The target was a (2Fe-2S)-binding protein from Pseudomonadota, possibly a single domain of it. The site, bound here by an antibody Fv, combined an acidic stretch of strand and loop with neighbouring loops rich in histidine and proline.

Target sequence: MSDGGVMNTETFLCRAADVPDGGALKIERAGRPPLAVFNVGGRFFVTDDTCTHGEASLSEGEIDADECVVECPWHSGAFDLATGKPCGAPCTIALKIHAFECRDGALYLLG

Starting Fv: VH: EVQLQESGPSLVKPSQTLSLTCSVTGDSLTSGWWSWIRKFPGNKLEYMGYINGGGSTYYHPSLKSRISITRDTSKNQYYLQLNSVTTEDTATYYCARNSLRYWGQGTSVTVSS VL: DIVLTQSPATLSVTPGDSVSLSCRASQSDDSPVHWYQQKSHESPRLLIKYTSQAMSGIPSRFSGSGSGTDFTLSINSVETEDFGMYFCQQGHRGLRTFGGGTKLEIK

This is the structural model for those sequences.
Amino acid sequence: MSDGGVMNTETFLCRAADVPDGGALKIERAGRPPLAVFNVGGRFFVTDDTCTHGEASLSEGEIDADECVVECPWHSGAFDLATGKPCGAPCTIALKIHAFECRDGALYLLG
Amino acid sequence: EVQLQESGPSLVKPSQTLSLTCSVTGDSLTSGWWSWIRKFPGNKLEYMGYINGGGSTYYHPSLKSRISITRDTSKNQYYLQLNSVTTEDTATYYCARNSLRYWGQGTSVTVSS
Amino acid sequence: DIVLTQSPATLSVTPGDSVSLSCRASQSDDSPVHWYQQKSHESPRLLIKYTSQAMSGIPSRFSGSGSGTDFTLSINSVETEDFGMYFCQQGHRGLRTFGGGTKLEIK
């Protein structure tokens, strides 16, 4: 199937209630890299799930709520969740951040 | 400011269960990651595990068969249970938040008959 | 499993000296090292994260460096409040490992 006509099938991510505070939810996508949805004190962030240093799943990483940072579970490299910028070695390549909206208790990917 | 305080018995007999409480003020347990660490005589530190804001836990593999970390969010407390203790579990026990930035004062536990 | 070996076990210095504390990993996996200070009768205090990033409020005389298996905490011009224990720590796929510590004491 072509991705060109499936914008609506990619718009729903998850229910907000399914992402615990201080936790994350991995979102699998057919034919696309997985996404991670993070909840930090009721603020939500959507990123690529795959760490740019290695191929670890960031939804399994430790979240530092004070710094708004996720640590890669393999080598403890870190990314700022708001900007995707690497902020802890050994990570050096930015994590892609995805725009979303929250409505009616659910998160939807934009674009 | 986040404050953590450990409480529990200072003496436990071998083969019994060690039970400790961490009382948290200045933040909610439903936010962040909440750890237990211990320091043995001779200054060796061991990371024991955590419970996160969603209630998921991680345990050090060497302790996995006898450790349990739980919480009561209404009391803003989280707990350590360590079963079947031996004298080798004698240590100062700390609770800590997130990337170990905030630590409790520590509580000394002796396992002795 | 990765073992962190800190050396020396004890380092005796006069205030004003500059010192380096070593942390050596038994194998390299690209992981950074974090450094903690523990003064007598206090809880550990995080000084340096990710090998070289000093935490807010840490005096500039503290710095961290290293890569691979060899990591160093440097203290330029030791002050009397710096005496105590220093620990390094690494994470490896969820497992957190501490070094055995270096005691920094007055000569």

All structures and changes in binding came from a computational model assessing predicted interfaces, not from measurement. Numbering is sequential along each chain; antibody residues carry VH or VL, and unprefixed residues belong to the target. Each mutant was built on, and compared with, the best design so far, called the incumbent.

VH W33N + VH S99L was predicted to strengthen binding and became the incumbent. In CDR-H1, the tryptophan had lain against G61 and E62 and hydrogen-bonded to the G22 backbone; the smaller asparagine kept E62 and bonded to the I63 backbone. In CDR-H3, leucine traded serine's hydrogen bonds with E62 and D64 for packing against E62, D64 and E71, while VH Y50 also came to rest on E62. Covering the carbon portions of these acidic side chains may have helped.

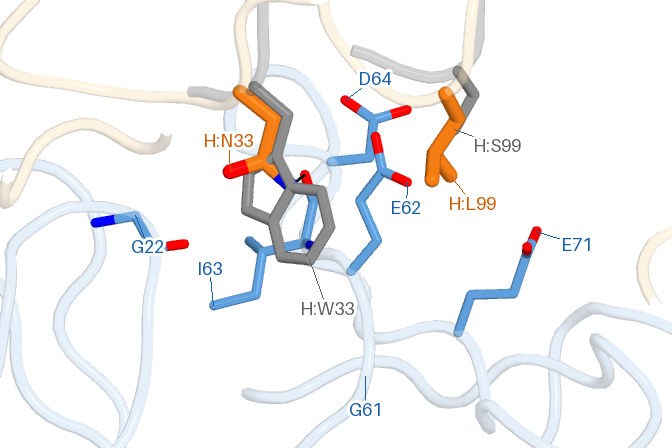
VH W33N + VH S99L near G22, E62, I63, D64 and E71, with old side chains gray, new ones orange and target residues blue. Each close-up shows one of several predicted models, with close polar atoms joined by dashes; the discussion ignores those that don't recur across predictions.

VL D29H + VL R96E ranked far lower and was dropped. Histidine in CDR-L1 only grazed H75, which the aspartate had held through packing and a backbone hydrogen bond. In CDR-L3, the arginine's salt bridges to E62 and E71 gave way to a glutamate close to E71. That charge repulsion was the likelier cause, although it was not tested alone.

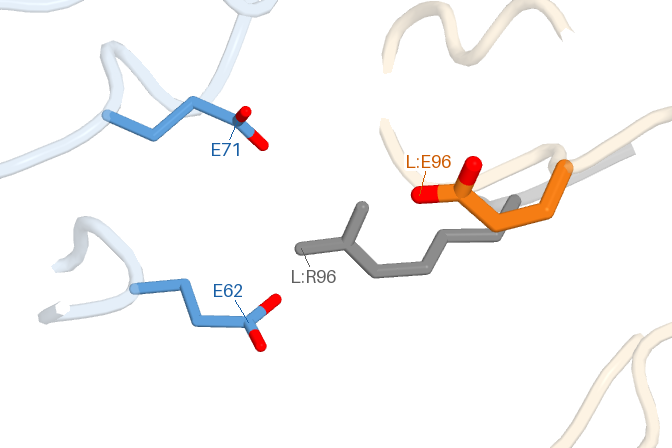
VL R96E beside E62 and E71.

VH L29N + VH G32Q was predicted to stabilize the complex and was carried forward. Neither CDR-H1 position had engaged the target firmly. Now the asparagine hydrogen-bonded to D66, and the glutamine lay against A65 while bonding to its backbone and to D66. Nearby, VH S31 gained bonds to D21 and the G41 backbone. Neutral amides plausibly suited this loop because they can donate hydrogen bonds to both carboxylates and backbone carbonyls.

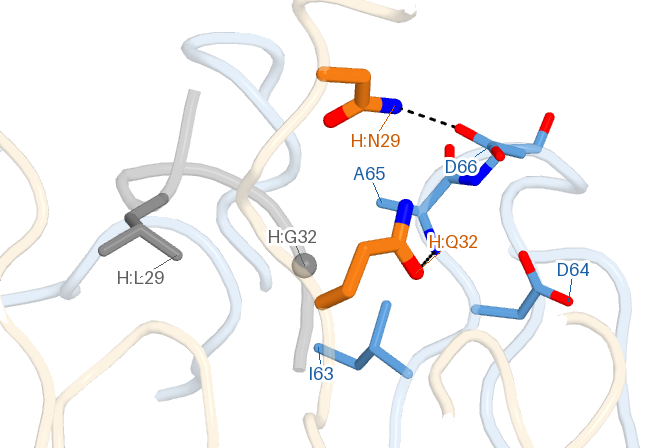
VH G32Q and VH L29N alongside I63, D64, A65 and D66.

VH N29V + VH Y50V ranked about level, so the incumbent stayed. Valine at VH 29 could not bond to D66, and valine in CDR-H2 hardly reached E62, where the tyrosine had rested. VH S31 also lost its new bonds. These contacts therefore seemed dispensable, or their loss was offset in a way the contacts did not reveal.

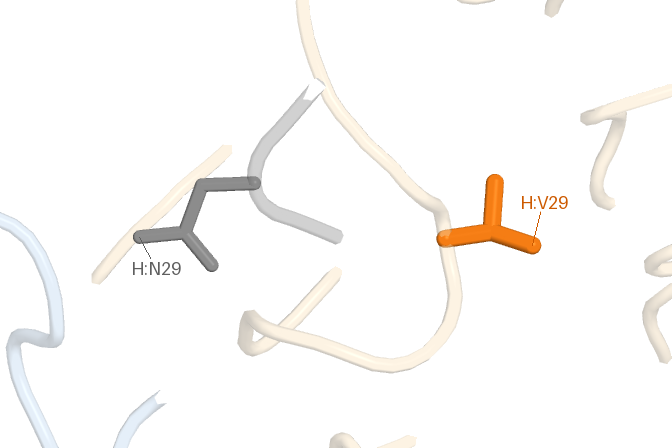
VH N29V, with the old binder overlaid on the new pose and no target residue near enough to draw.

VH L99T + VL D29G was predicted to weaken binding and was set aside. Threonine offered a hydrogen bond to D64 in place of leucine's packing across E62, D64 and E71. Glycine kept the backbone bond to H75 but had no side chain to lay against it. Like serine before it, a small hydroxyl residue at VH 99 seemed a poorer fit than leucine, though the glycine could have contributed.

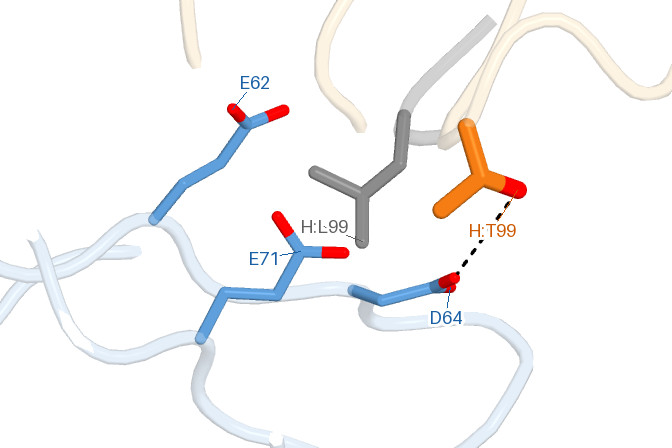
VH L99T near E62, D64 and E71.

VH R97E + VL Y50I ranked far lower and was discarded. The CDR-H3 arginine had formed a salt bridge with D66, while the CDR-L2 tyrosine had hydrogen-bonded to E71 and covered A78, G88 and A89. The mutant could not be placed reliably on the target, leaving its contacts unknown. An acid facing D66 and the loss of the tyrosine's ring and hydroxyl were both plausible causes.

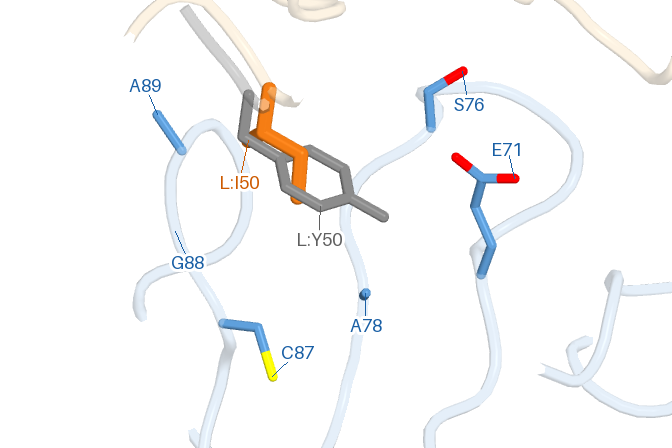
VL Y50I with E71, S76, A78, C87, G88 and A89.

VL D29T + VL G91P was predicted to boost binding and took over as incumbent. Threonine gave up the aspartate's hold on H75, and proline in CDR-L3 replaced glycine's backbone hydrogen bond to S76 with packing against that residue. The contacts alone did not explain the gain. Proline may have stiffened the loop, or removing an acid may have helped near an acidic target.

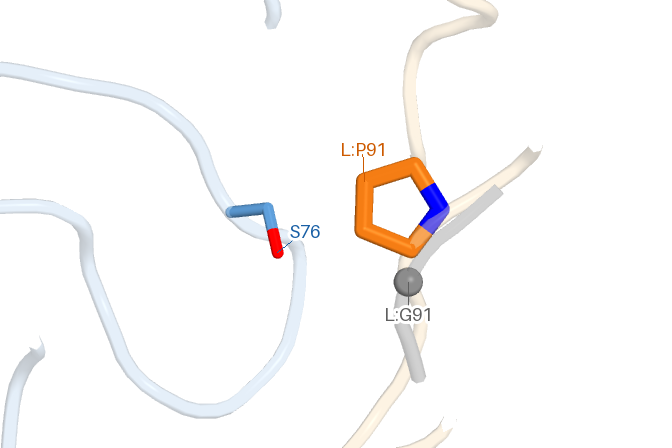
VL G91P next to S76.

VL D30Y + VL S31T was predicted to diminish binding and was not kept. The CDR-L1 aspartate had nestled against H53 and H75, whereas tyrosine only brushed H75 and P90. Threonine preserved serine's contact with H75, which pointed toward the loss at VL 30, although VH Q32 also lost its bond to the A65 backbone.

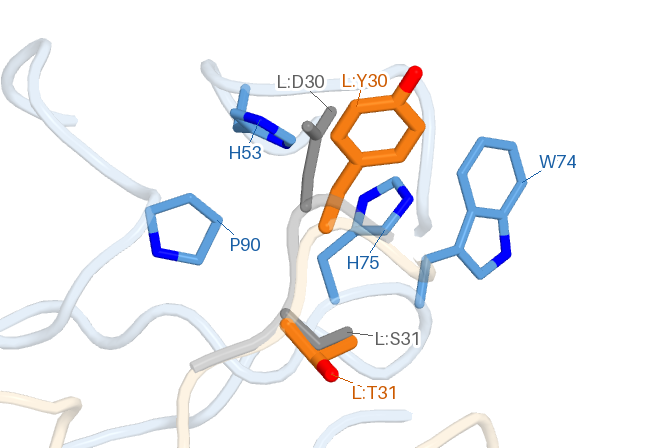
VL D30Y + VL S31T near H53, W74, H75 and P90.

VL D30L + VL P32H was predicted to destabilize the complex severely, and the incumbent stood. Leucine left both target histidines and scarcely reached P90. Where proline had rested on A89, the new histidine bonded to the A89 backbone and leaned on S76. Those contacts apparently could not make up for losing the aspartate's fit or the proline's restraint on CDR-L1.

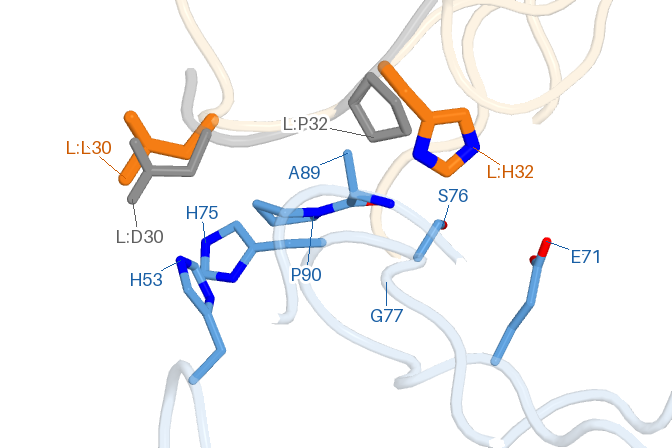
VL P32H and VL D30L among H53, H75, S76, A89 and P90.

VH G53D + VH G54R ranked lower and was rejected. The CDR-H2 glycines had sat close to D21, with VH G54 bonding to it backbone to backbone. That bond disappeared, both new side chains made only glancing contacts, and VH Q32 let go of A65. The close approach may have depended on glycine's small size and flexibility.

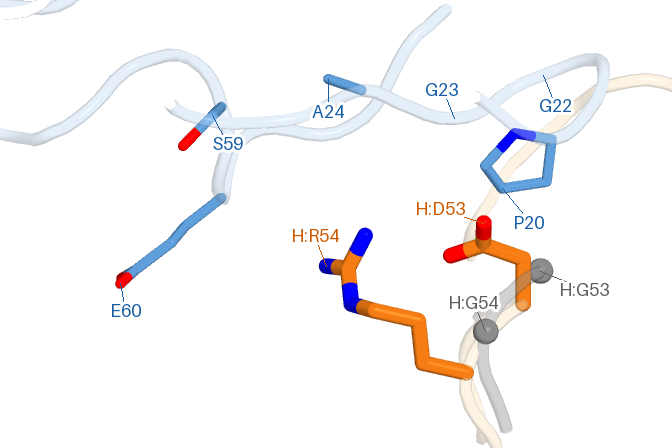
VH G54R and VH G53D near P20, G22, G23, A24 and S59, with the old binder overlaid on the new pose.

VH S31R + VH R97V was predicted to weaken binding and was likewise dropped. The serine had hydrogen-bonded to D21 and the arginine had paired with D66; neither replacement kept a lasting contact. VH Y102 picked up a bond to D66, but VH Q32 again lost A65. Positive charge appeared useful only where it could reach an acid.

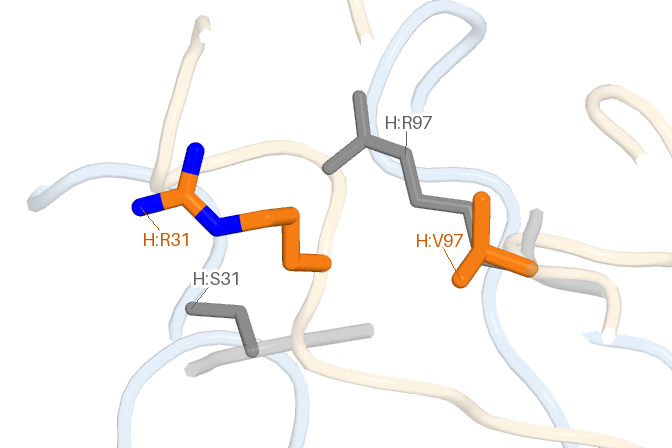
VH S31R + VH R97V, with the old binder overlaid on the new pose and no target residue within drawing range.

VH N33W + VL R93D left predicted binding essentially unchanged and was not adopted. The restored tryptophan exchanged asparagine's hydrogen bond to E62 for its original contacts with G22, G61 and E62. Aspartate in CDR-L3 lost the arginine's packing against W74 but kept the backbone bond, which needs no particular side chain. Unless the effects cancelled, both positions were tolerant, hinting that leucine at VH 99 had driven the first gain.

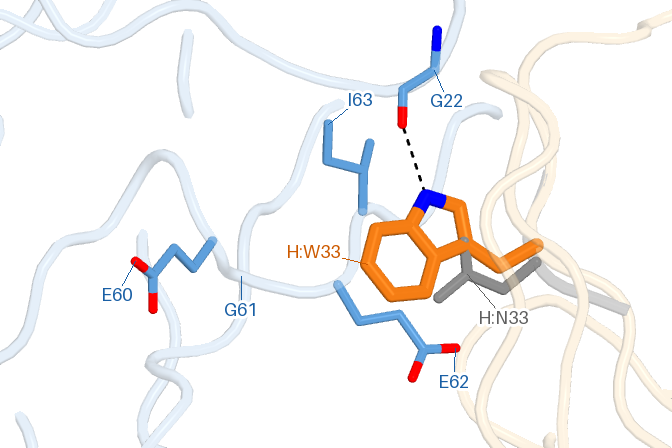
VH N33W beside G22, E60, G61, E62 and I63.

VH R97H + VL P32H ranked lower, leaving the incumbent in place. The shorter, mostly uncharged histidine at VH 97 did not sustain the link to D66. The VL histidine again met S76 and the A89 backbone, but the pose shifted and VH Q32 came away from A65. Every replacement of VH R97 had now accompanied a predicted loss, suggesting that its salt bridge mattered, though none was made alone.

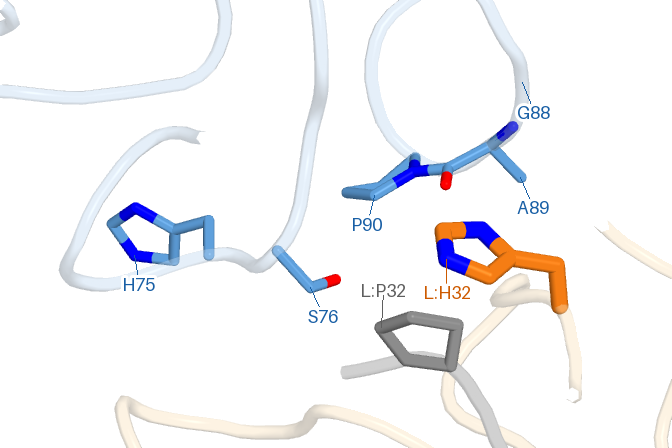
VL P32H near H75, S76, G88, A89 and P90.

VH N98S + VH R101A was predicted to strengthen binding and became the incumbent. Both shortened CDR-H3 side chains: serine largely withdrew from D64 and D66, which the asparagine had engaged, and alanine abandoned the arginine's salt bridge to E67. Meanwhile VH Q32 gained a hydrogen bond to D64, and VH D27 no longer sat close to the like-charged D66. These indirect changes may have outweighed the losses.

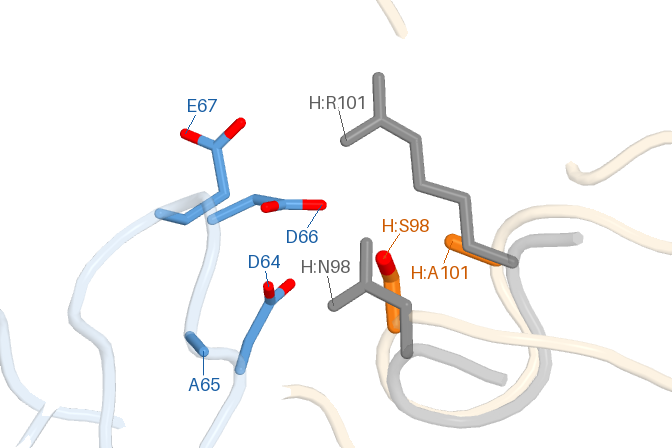
VH N98S + VH R101A near D64, A65, D66 and E67.

VL D30V + VL S31D was predicted to diminish binding and was not retained. Valine kept contact with H75 but not H53. The new aspartate still lay against H75, but swapped serine's bond to the H75 backbone for one to S76. Moving the acid one place along evidently did not compensate, and, as with tyrosine and leucine, replacing VL D30 meant losing H53.

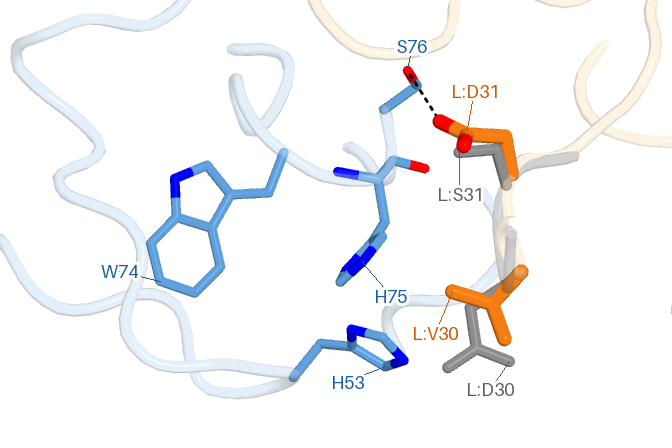
VL D30V + VL S31D beside H53, W74, H75 and S76.

The best design overall carried VH L29N + G32Q + W33N + N98S + S99L + R101A and VL D29T + G91P. It ranked far higher than the starting Fv, with a confidently predicted interface.

Final Fv: VH: EVQLQESGPSLVKPSQTLSLTCSVTGDSNTSQNWSWIRKFPGNKLEYMGYINGGGSTYYHPSLKSRISITRDTSKNQYYLQLNSVTTEDTATYYCARSLLAYWGQGTSVTVSS VL: DIVLTQSPATLSVTPGDSVSLSCRASQSTDSPVHWYQQKSHESPRLLIKYTSQAMSGIPSRFSGSGSGTDFTLSINSVETEDFGMYFCQQPHRGLRTFGGGTKLEIK

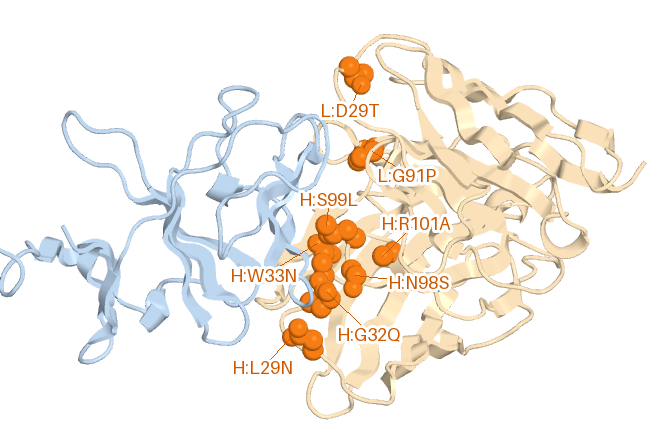
The final complex, with the target pale blue, the Fv pale orange and side chains that differ from the start as orange spheres.

Because substitutions came in pairs, the roles of single positions remained inferences. Along the acidic stretch, the predictions favored arginine at VH 97 for D66 and at VL 96 for E62 and E71, a neutral amide at VH 32 for D64, A65 and D66, and hydrophobic leucine at VH 99 across E62, D64 and E71. On the neighbouring surface, they favored aspartate at VL 30 against H53 and H75, tyrosine at VL 50 over E71, A78, G88 and A89, and prolines at VL 32 and VL 91 near S76.

VH 29, VH 33, VH 50 and VL 93 looked more forgiving, and the salt bridge to E67 was expendable. The predictions argued against acids in place of the arginines at VH 97 and VL 96, hydrophobic or aromatic residues at VL 30, histidine at VL 32, and charged side chains in place of the CDR-H2 glycines near D21.